Replacements in a minibinder against a stress-response A/B barrel protein

The target is a bacterial stress-response A/B barrel domain-containing protein.

Target sequence: MISHMVLLKCRNDVPEQQLTAMFDALAALVNKIPGLESYCGGENNSPEGIARGYTHAFYMQFADAQSRDNYLPHPDHEVVKKLIAAVLEDCNEPVLVIDF

Starting binder sequence: GYSDEELEEMVEELVELAKEVVFEELGEEVDEDSLEVEYTYSKAKKRHRLFVYFNFEDEDGDPVKVYIDYDPDEDEVIYLLIISKNYLGLFYER

This is the structural model for those sequences.
Amino acid sequence: MISHMVLLKCRNDVPEQQLTAMFDALAALVNKIPGLESYCGGENNSPEGIARGYTHAFYMQFADAQSRDNYLPHPDHEVVKKLIAAVLEDCNEPVLVIDF
Amino acid sequence: GYSDEELEEMVEELVELAKEVVFEELGEEVDEDSLEVEYTYSKAKKRHRLFVYFNFEDEDGDPVKVYIDYDPDEDEVIYLLIISKNYLGLFYER
């Protein structure tokens, strides 16, 4: 089982429906990508004040490393990468990824 | 920015676009009563944004979501996104 955790620095002027479109597309991948077993995502609501500019996140579980590896070049993943790119802040390291 | 009348005309055109693409790709009819619109100015992009959204059920009762991101300043559809049970399609991308 592979946990795929992604943190995003999204611009504060992104229309709400644009962010919803991105998260809806990500959620839809569960029914389309073999070995992708679960998804959740949303706005960072931590009150601790140590978010370091990361405004949103999503989390996926894959059945195994092969399934995660097959996801990375998948055409539907390429679609969602474009949606993510469109909302990101123009800064260094707007995306942080940890797999475990 | 744009007047209410100008925005209404743009939205009408985007609704027709959504109907054409959704019918072509899925054979489904867009539920126009599900229309939601968001009009904003993006400081980061220095342009206006008109965002059109539909959320309805297909003939089988499964959800279909359609998003259009439109740039009225350039008169350009940035993208049209269709999400359904068995389909994920992105059109016009920039």

All structures and changes in binding described here come from computation, not measurement.

1. Binder Y67 packs against target T20 and A21 and hydrogen-bonds to target D24, while binder L90 rests on target V79 and K82. Is binding impaired by Y67K/L90K? Yes, it is predicted to be severely impaired, and the starting binder remains the working design. No reliable bound structure emerges. Lysine probably suits these partly nonpolar contacts poorly, though neither replacement can be blamed alone.

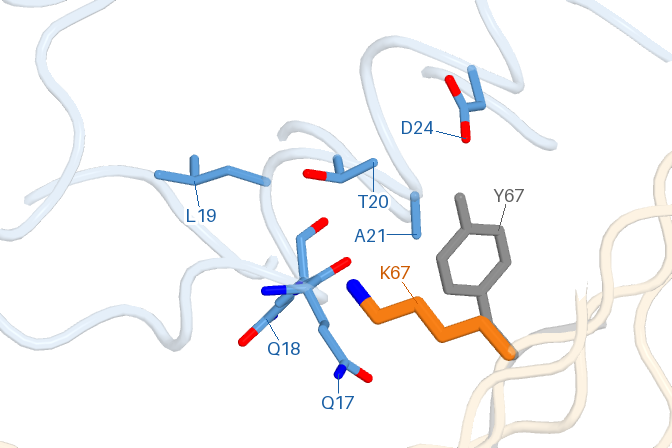
Y67K overlaid on the earlier pose near target T20, A21 and D24, with the old side chain gray, the new one orange and target residues blue. Only one of the repeated predictions is pictured each time, with dashes for its possible hydrogen bonds; the text follows the consensus of the predictions, so the two can differ.

2. Binder E36 only grazes target Q17. Is E36A worth making? Not for binding: no change is expected, and it is not kept. Alanine makes no steady target contact, suggesting that the glutamate contributes little.

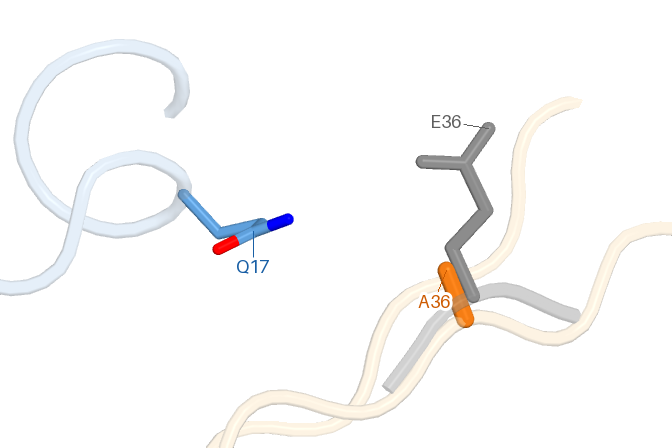
E36A beside target Q17.

3. Binder Y79 lies against target L83, and binder I83, on the same strand, against target D24 and A25. How does Y79E/I83W look for binding? Poor; predicted binding deteriorates sharply. The mutant cannot be placed on the target with confidence. A charge beside leucine, a bulky ring against a helix, or both could be responsible.

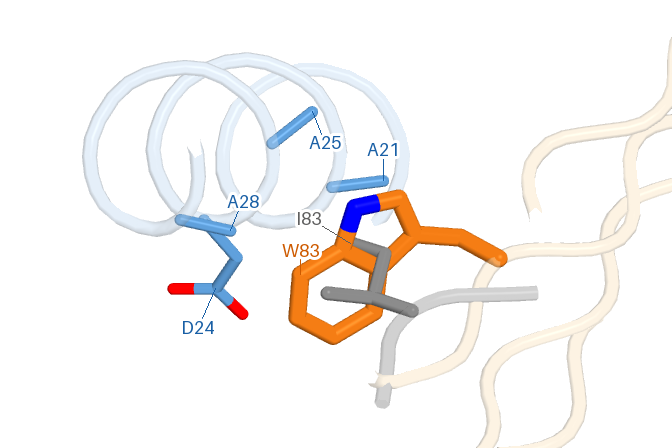
I83W with target A21, D24, A25 and A28.

4. Does I83Y alone, which alters the binder's contact with target D24 and A25, give tighter or looser binding than the working design? Far looser, by prediction. The bound arrangement is uncertain, but an aromatic ring may be too large for the space isoleucine fills.

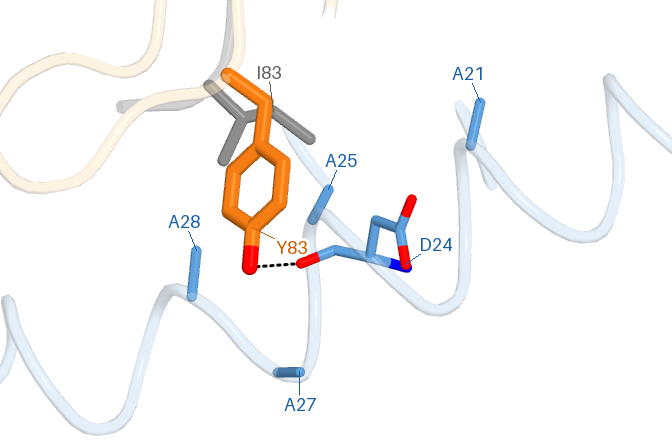
I83Y with target A21, D24, A25 and A28.

5. Is binding impaired by Y79H, which changes the binder ring lying on target L83? No, it is predicted to be preserved, though the working design keeps tyrosine. Histidine only brushes that leucine, and binder T40 gains contact with target P15. Close packing at position 79 appears dispensable.

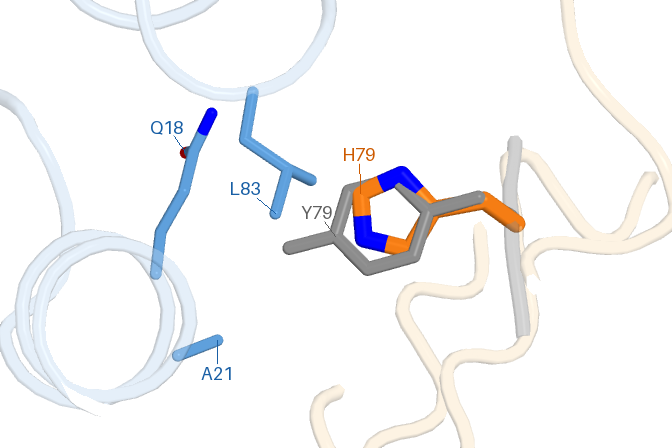
Y79H with target Q18, A21 and L83.

6. Binder E38 packs along target P15, E16 and Q17, hydrogen-bonding to the backbone of the last two, and binder L88 touches target K32, D76 and V79. Is E38R/L88R worth making? Probably not; binding is predicted to fall. R38 keeps only target P15, and R88 shifts to target A28. Glutamate suits the exposed backbone NH groups at the start of a helix, so losing it may matter, but the altered packing at 88 could also explain the fall.

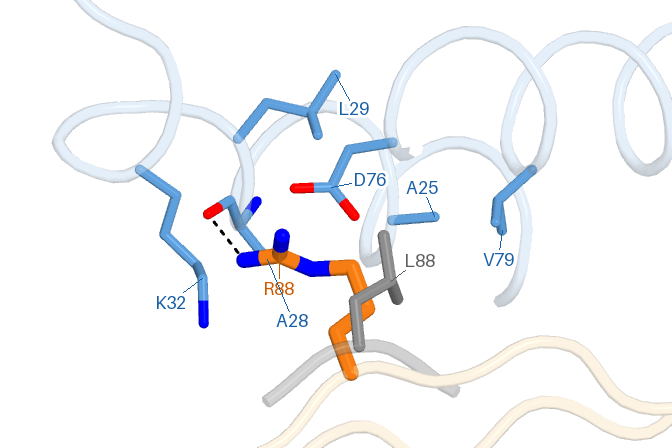
L88R with target A28, K32, D76 and V79.

7. In the binder's loops, K43 hydrogen-bonds through its backbone to target D13, while Y92 has no lasting target contact. How does K43D/Y92I look for binding? Poor; modelled binding weakens. D43 keeps the backbone bond and I92 skims target K82, but binder E93 loses its packing and salt bridge with that lysine. This loss, or repulsion between D43 and target D13, may be the cause.

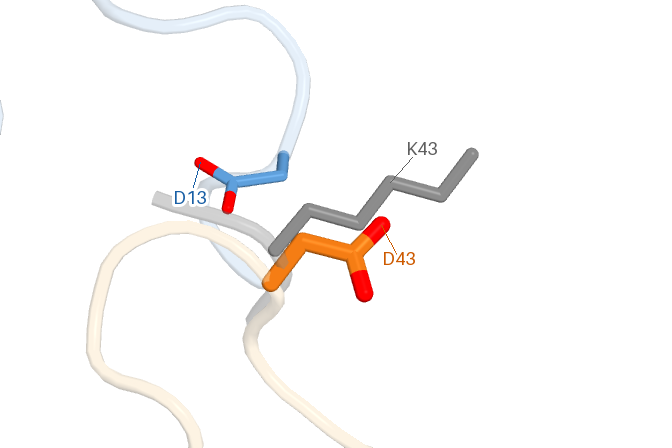
K43D beside target D13.

8. Binder Y67 covers target T20 and A21 and hydrogen-bonds to target D24. Does the Y67L mutant bind more tightly or more loosely? Neither; it is expected to bind about as well, and is not adopted. Leucine retains only target A21, and binder E38 loses its bonds to the target backbone. Nonpolar contact with the alanine may be what counts at 67.

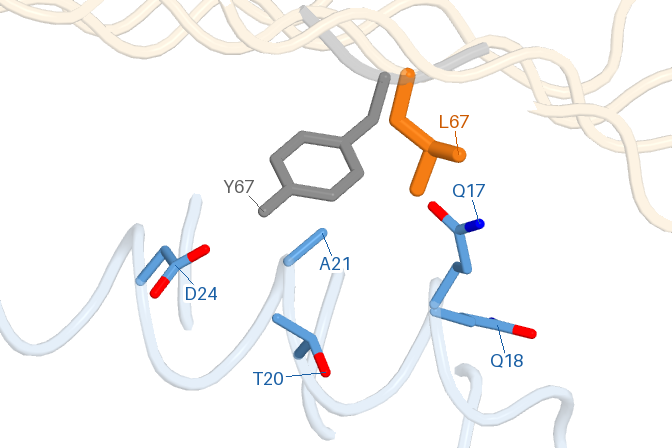
Y67L with target T20, A21 and D24.

9. Is binding impaired by I83S, which shrinks the binder side chain facing target D24 and A25? Yes, the predicted loss is large. No dependable complex is obtained. Serine is probably too small and polar to reproduce isoleucine's packing, so excess bulk is unlikely to be the only hazard here.

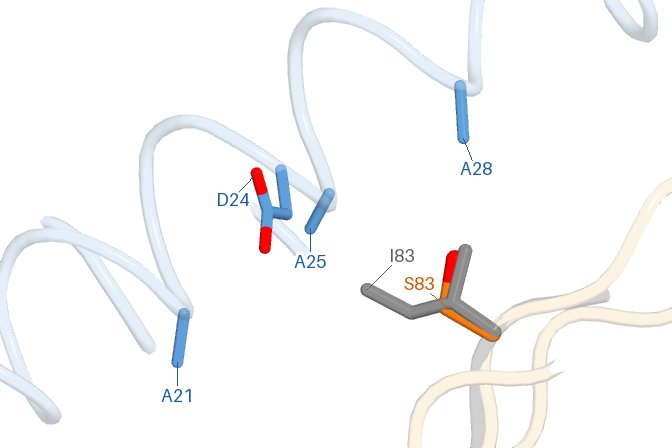
I83S overlaid on the earlier pose, with target A21, D24, A25 and A28.

10. Binder E36 lightly touches target Q17, and binder Y67 engages target T20, A21 and D24. Would E36N/Y67K be worthwhile? Probably not; binding is predicted to drop steeply. The mutant's placement is unresolved. Since position 36 tolerates alanine, K67 is the likelier cause: unlike tyrosine or leucine, it would bring a charge against target A21.

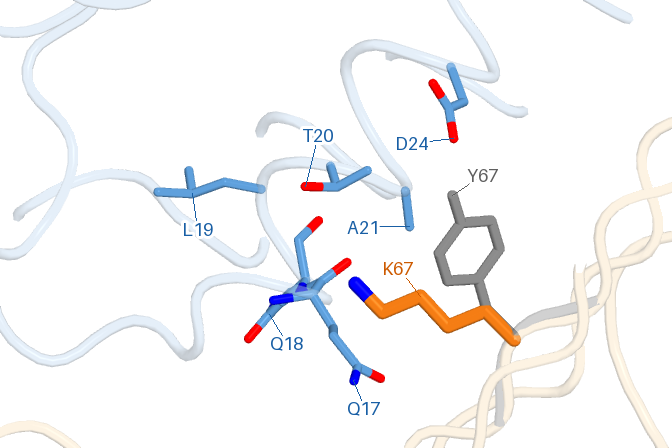
Y67K overlaid on the earlier pose, with target T20, A21 and D24.

11. Binder L88 sits among target K32, D76 and V79. How does L88R look on its own? Very poor; computed binding deteriorates greatly. Arginine forms a salt bridge with target D76 but leaves target V79. The backbones of binder S84 and K85 lose their bonds to target K32, and binder L81 parts from target L83. The new charge pair apparently cannot repay this disruption. Why the loss is milder alongside E38R is unclear.

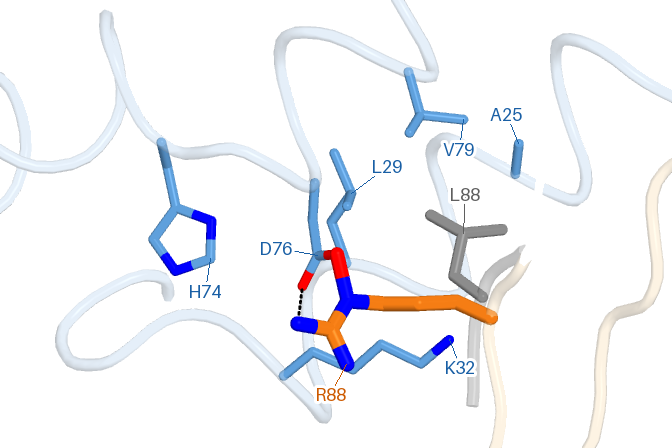
L88R with target L29, K32, D76 and V79.

12. With I83N at the binder's contact with target D24 and A25, is binding tighter or looser? Much looser in the prediction, unfortunately. There is no trustworthy pose to inspect. Asparagine is close to isoleucine in size, which suggests that this site also needs nonpolar character.

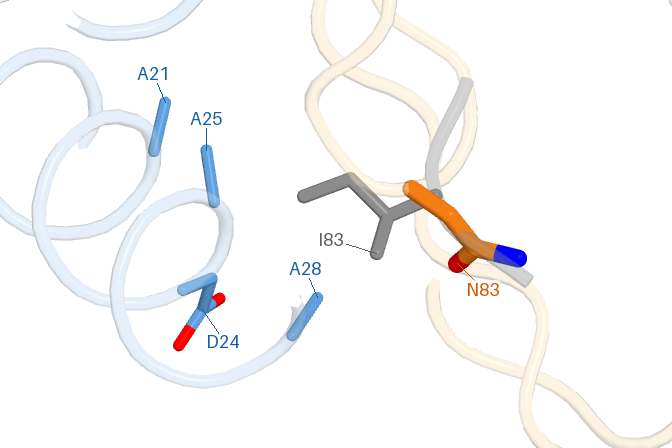
I83N overlaid on the earlier pose, with target A21, D24, A25 and A28.

13. Binder S84 hydrogen-bonds through its backbone to target K32. Is binding impaired by S84T? No, it is expected to hold steady, and the working design stays as it is. Threonine makes the same bond, probably because a backbone contact is little affected by so modest a side-chain change.

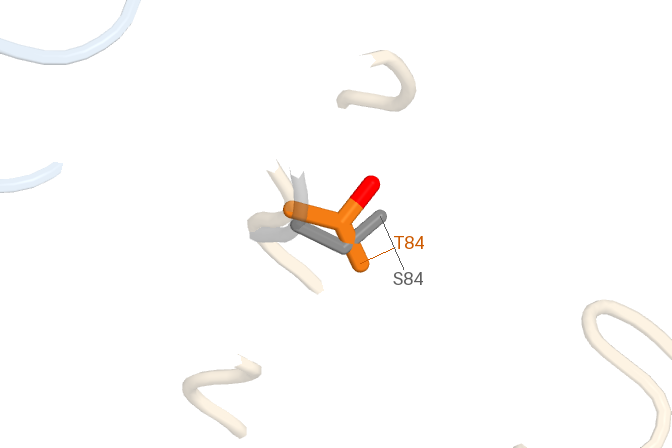
S84T, with no target residue near enough to be drawn.

14. Binder Y87, on the strand carrying L88, makes only glancing contact with target K32. Is Y87L worth making? Probably, yes. A gain in binding is predicted, and this mutant becomes the working design. L87 still hardly reaches the lysine, but neighbouring L88 now also packs against target A25. The benefit may be indirect, coming from a better seating of the strand.

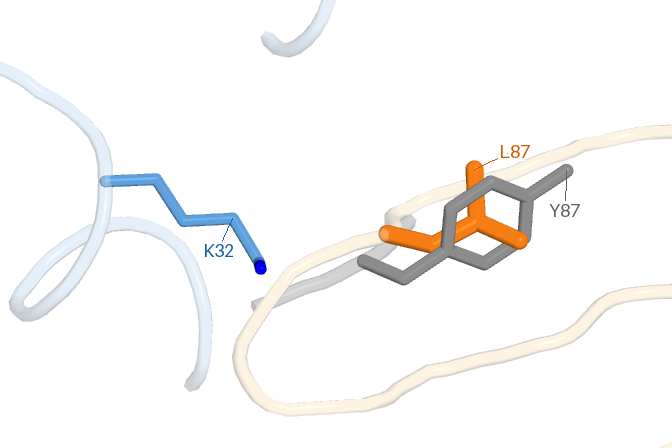
Y87L beside target K32.

15. Binder I83 still rests on target D24 and A25. How does I83D look for binding? Poor; predicted binding falls far below that of the working design. Aspartate only grazes target D24, A25 and A28, and binder Y67 loses contact with target T20. Lost nonpolar packing and a negative charge near target D24 probably outweigh a new hydrogen bond from binder D69 to target Q18.

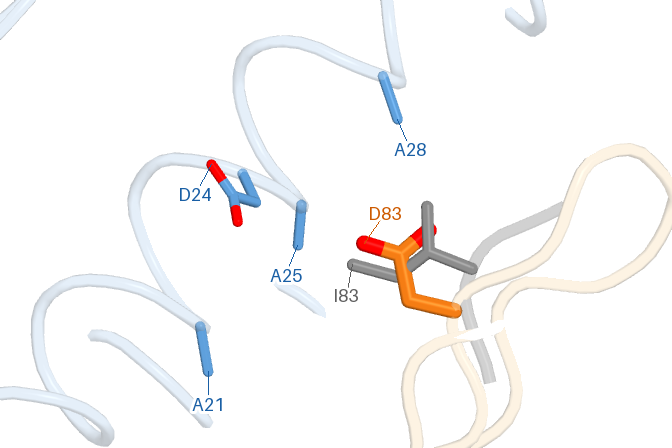
I83D with target A21, D24, A25 and A28.

16. Binder A44, in a loop, bonds to target D13 through its backbone alone. Does the A44S mutant bind more tightly or more loosely? More tightly, according to the prediction, so A44S joins Y87L in the working design. Serine keeps the backbone bond and adds hydrogen bonds to target R11 and D13. Its small hydroxyl seems well matched to this charged target loop.

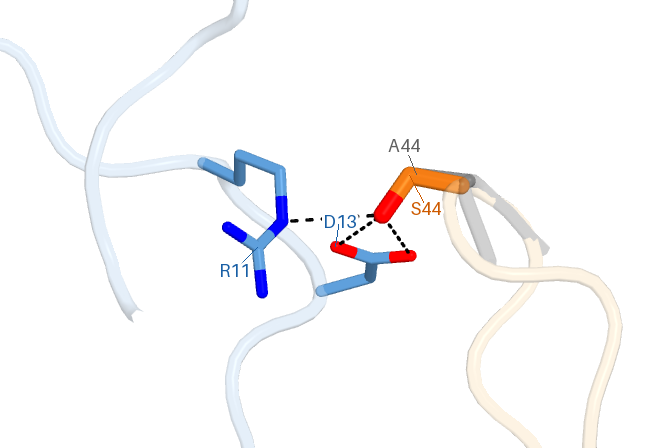
A44S with target R11 and D13.

17. The backbone of binder K43 bonds to target D13, while binder R49 hydrogen-bonds to target Q18 and lies near the like charge of target R11. Is binding impaired by K43Y/R49Q? Not at all; it is predicted to be enhanced, and both replacements are kept. Y43 and Q49 preserve those bonds, and Q49 adds packing on target P15. Binder K45, Y53 and D69 gain contacts with target R11, Q17 and Q18, respectively, though some contacts go, including the bond from binder S44 to target R11. Less positive charge near that arginine plausibly helps, but neither replacement is tested alone.

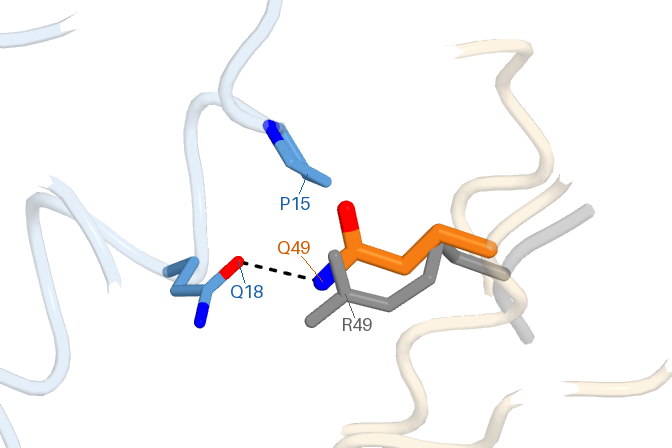
R49Q with target P15 and Q18.

The best design overall carries K43Y/A44S/R49Q/Y87L. It is predicted to bind far better than the starting binder, with a confidently modelled interface.

Final binder sequence: GYSDEELEEMVEELVELAKEVVFEELGEEVDEDSLEVEYTYSYSKKRHQLFVYFNFEDEDGDPVKVYIDYDPDEDEVIYLLIISKNLLGLFYER

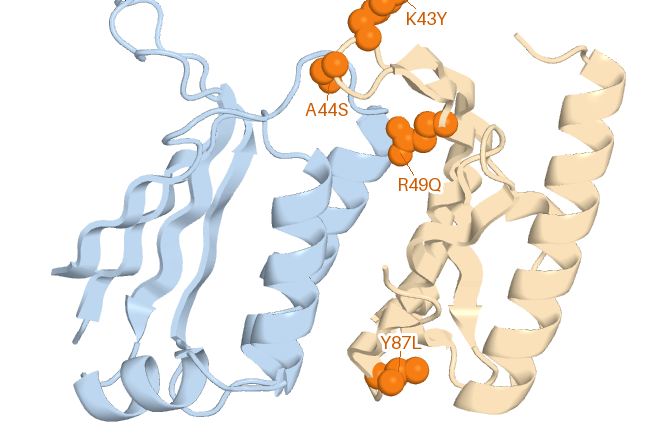
The final complex, with the target pale blue, the binder pale orange and the side chains of K43Y/A44S/R49Q/Y87L as orange spheres.

The predictions favor a binder that lays well-fitted nonpolar side chains against the target's helices. Binder position 83 prefers isoleucine against target D24 and A25 over every aromatic, polar or acidic alternative tried. Position 88 does much better with leucine than arginine, and 87 better with leucine than tyrosine. Position 67 accepts tyrosine or leucine over target A21, whereas both mutants with lysine there fare badly. Binder E38, L90 and E93 keep their contacts in the final design, although their separate contributions are untested.

Near target R11, D13 and Q18, the predictions favor neutral hydrogen-bonding side chains on the binder: serine at 44, and glutamine at 49 paired with tyrosine at 43. E36A, Y79H and S84T make little predicted difference. The main things to avoid are charges at the nonpolar packing sites and added bulk or polarity at binder position 83.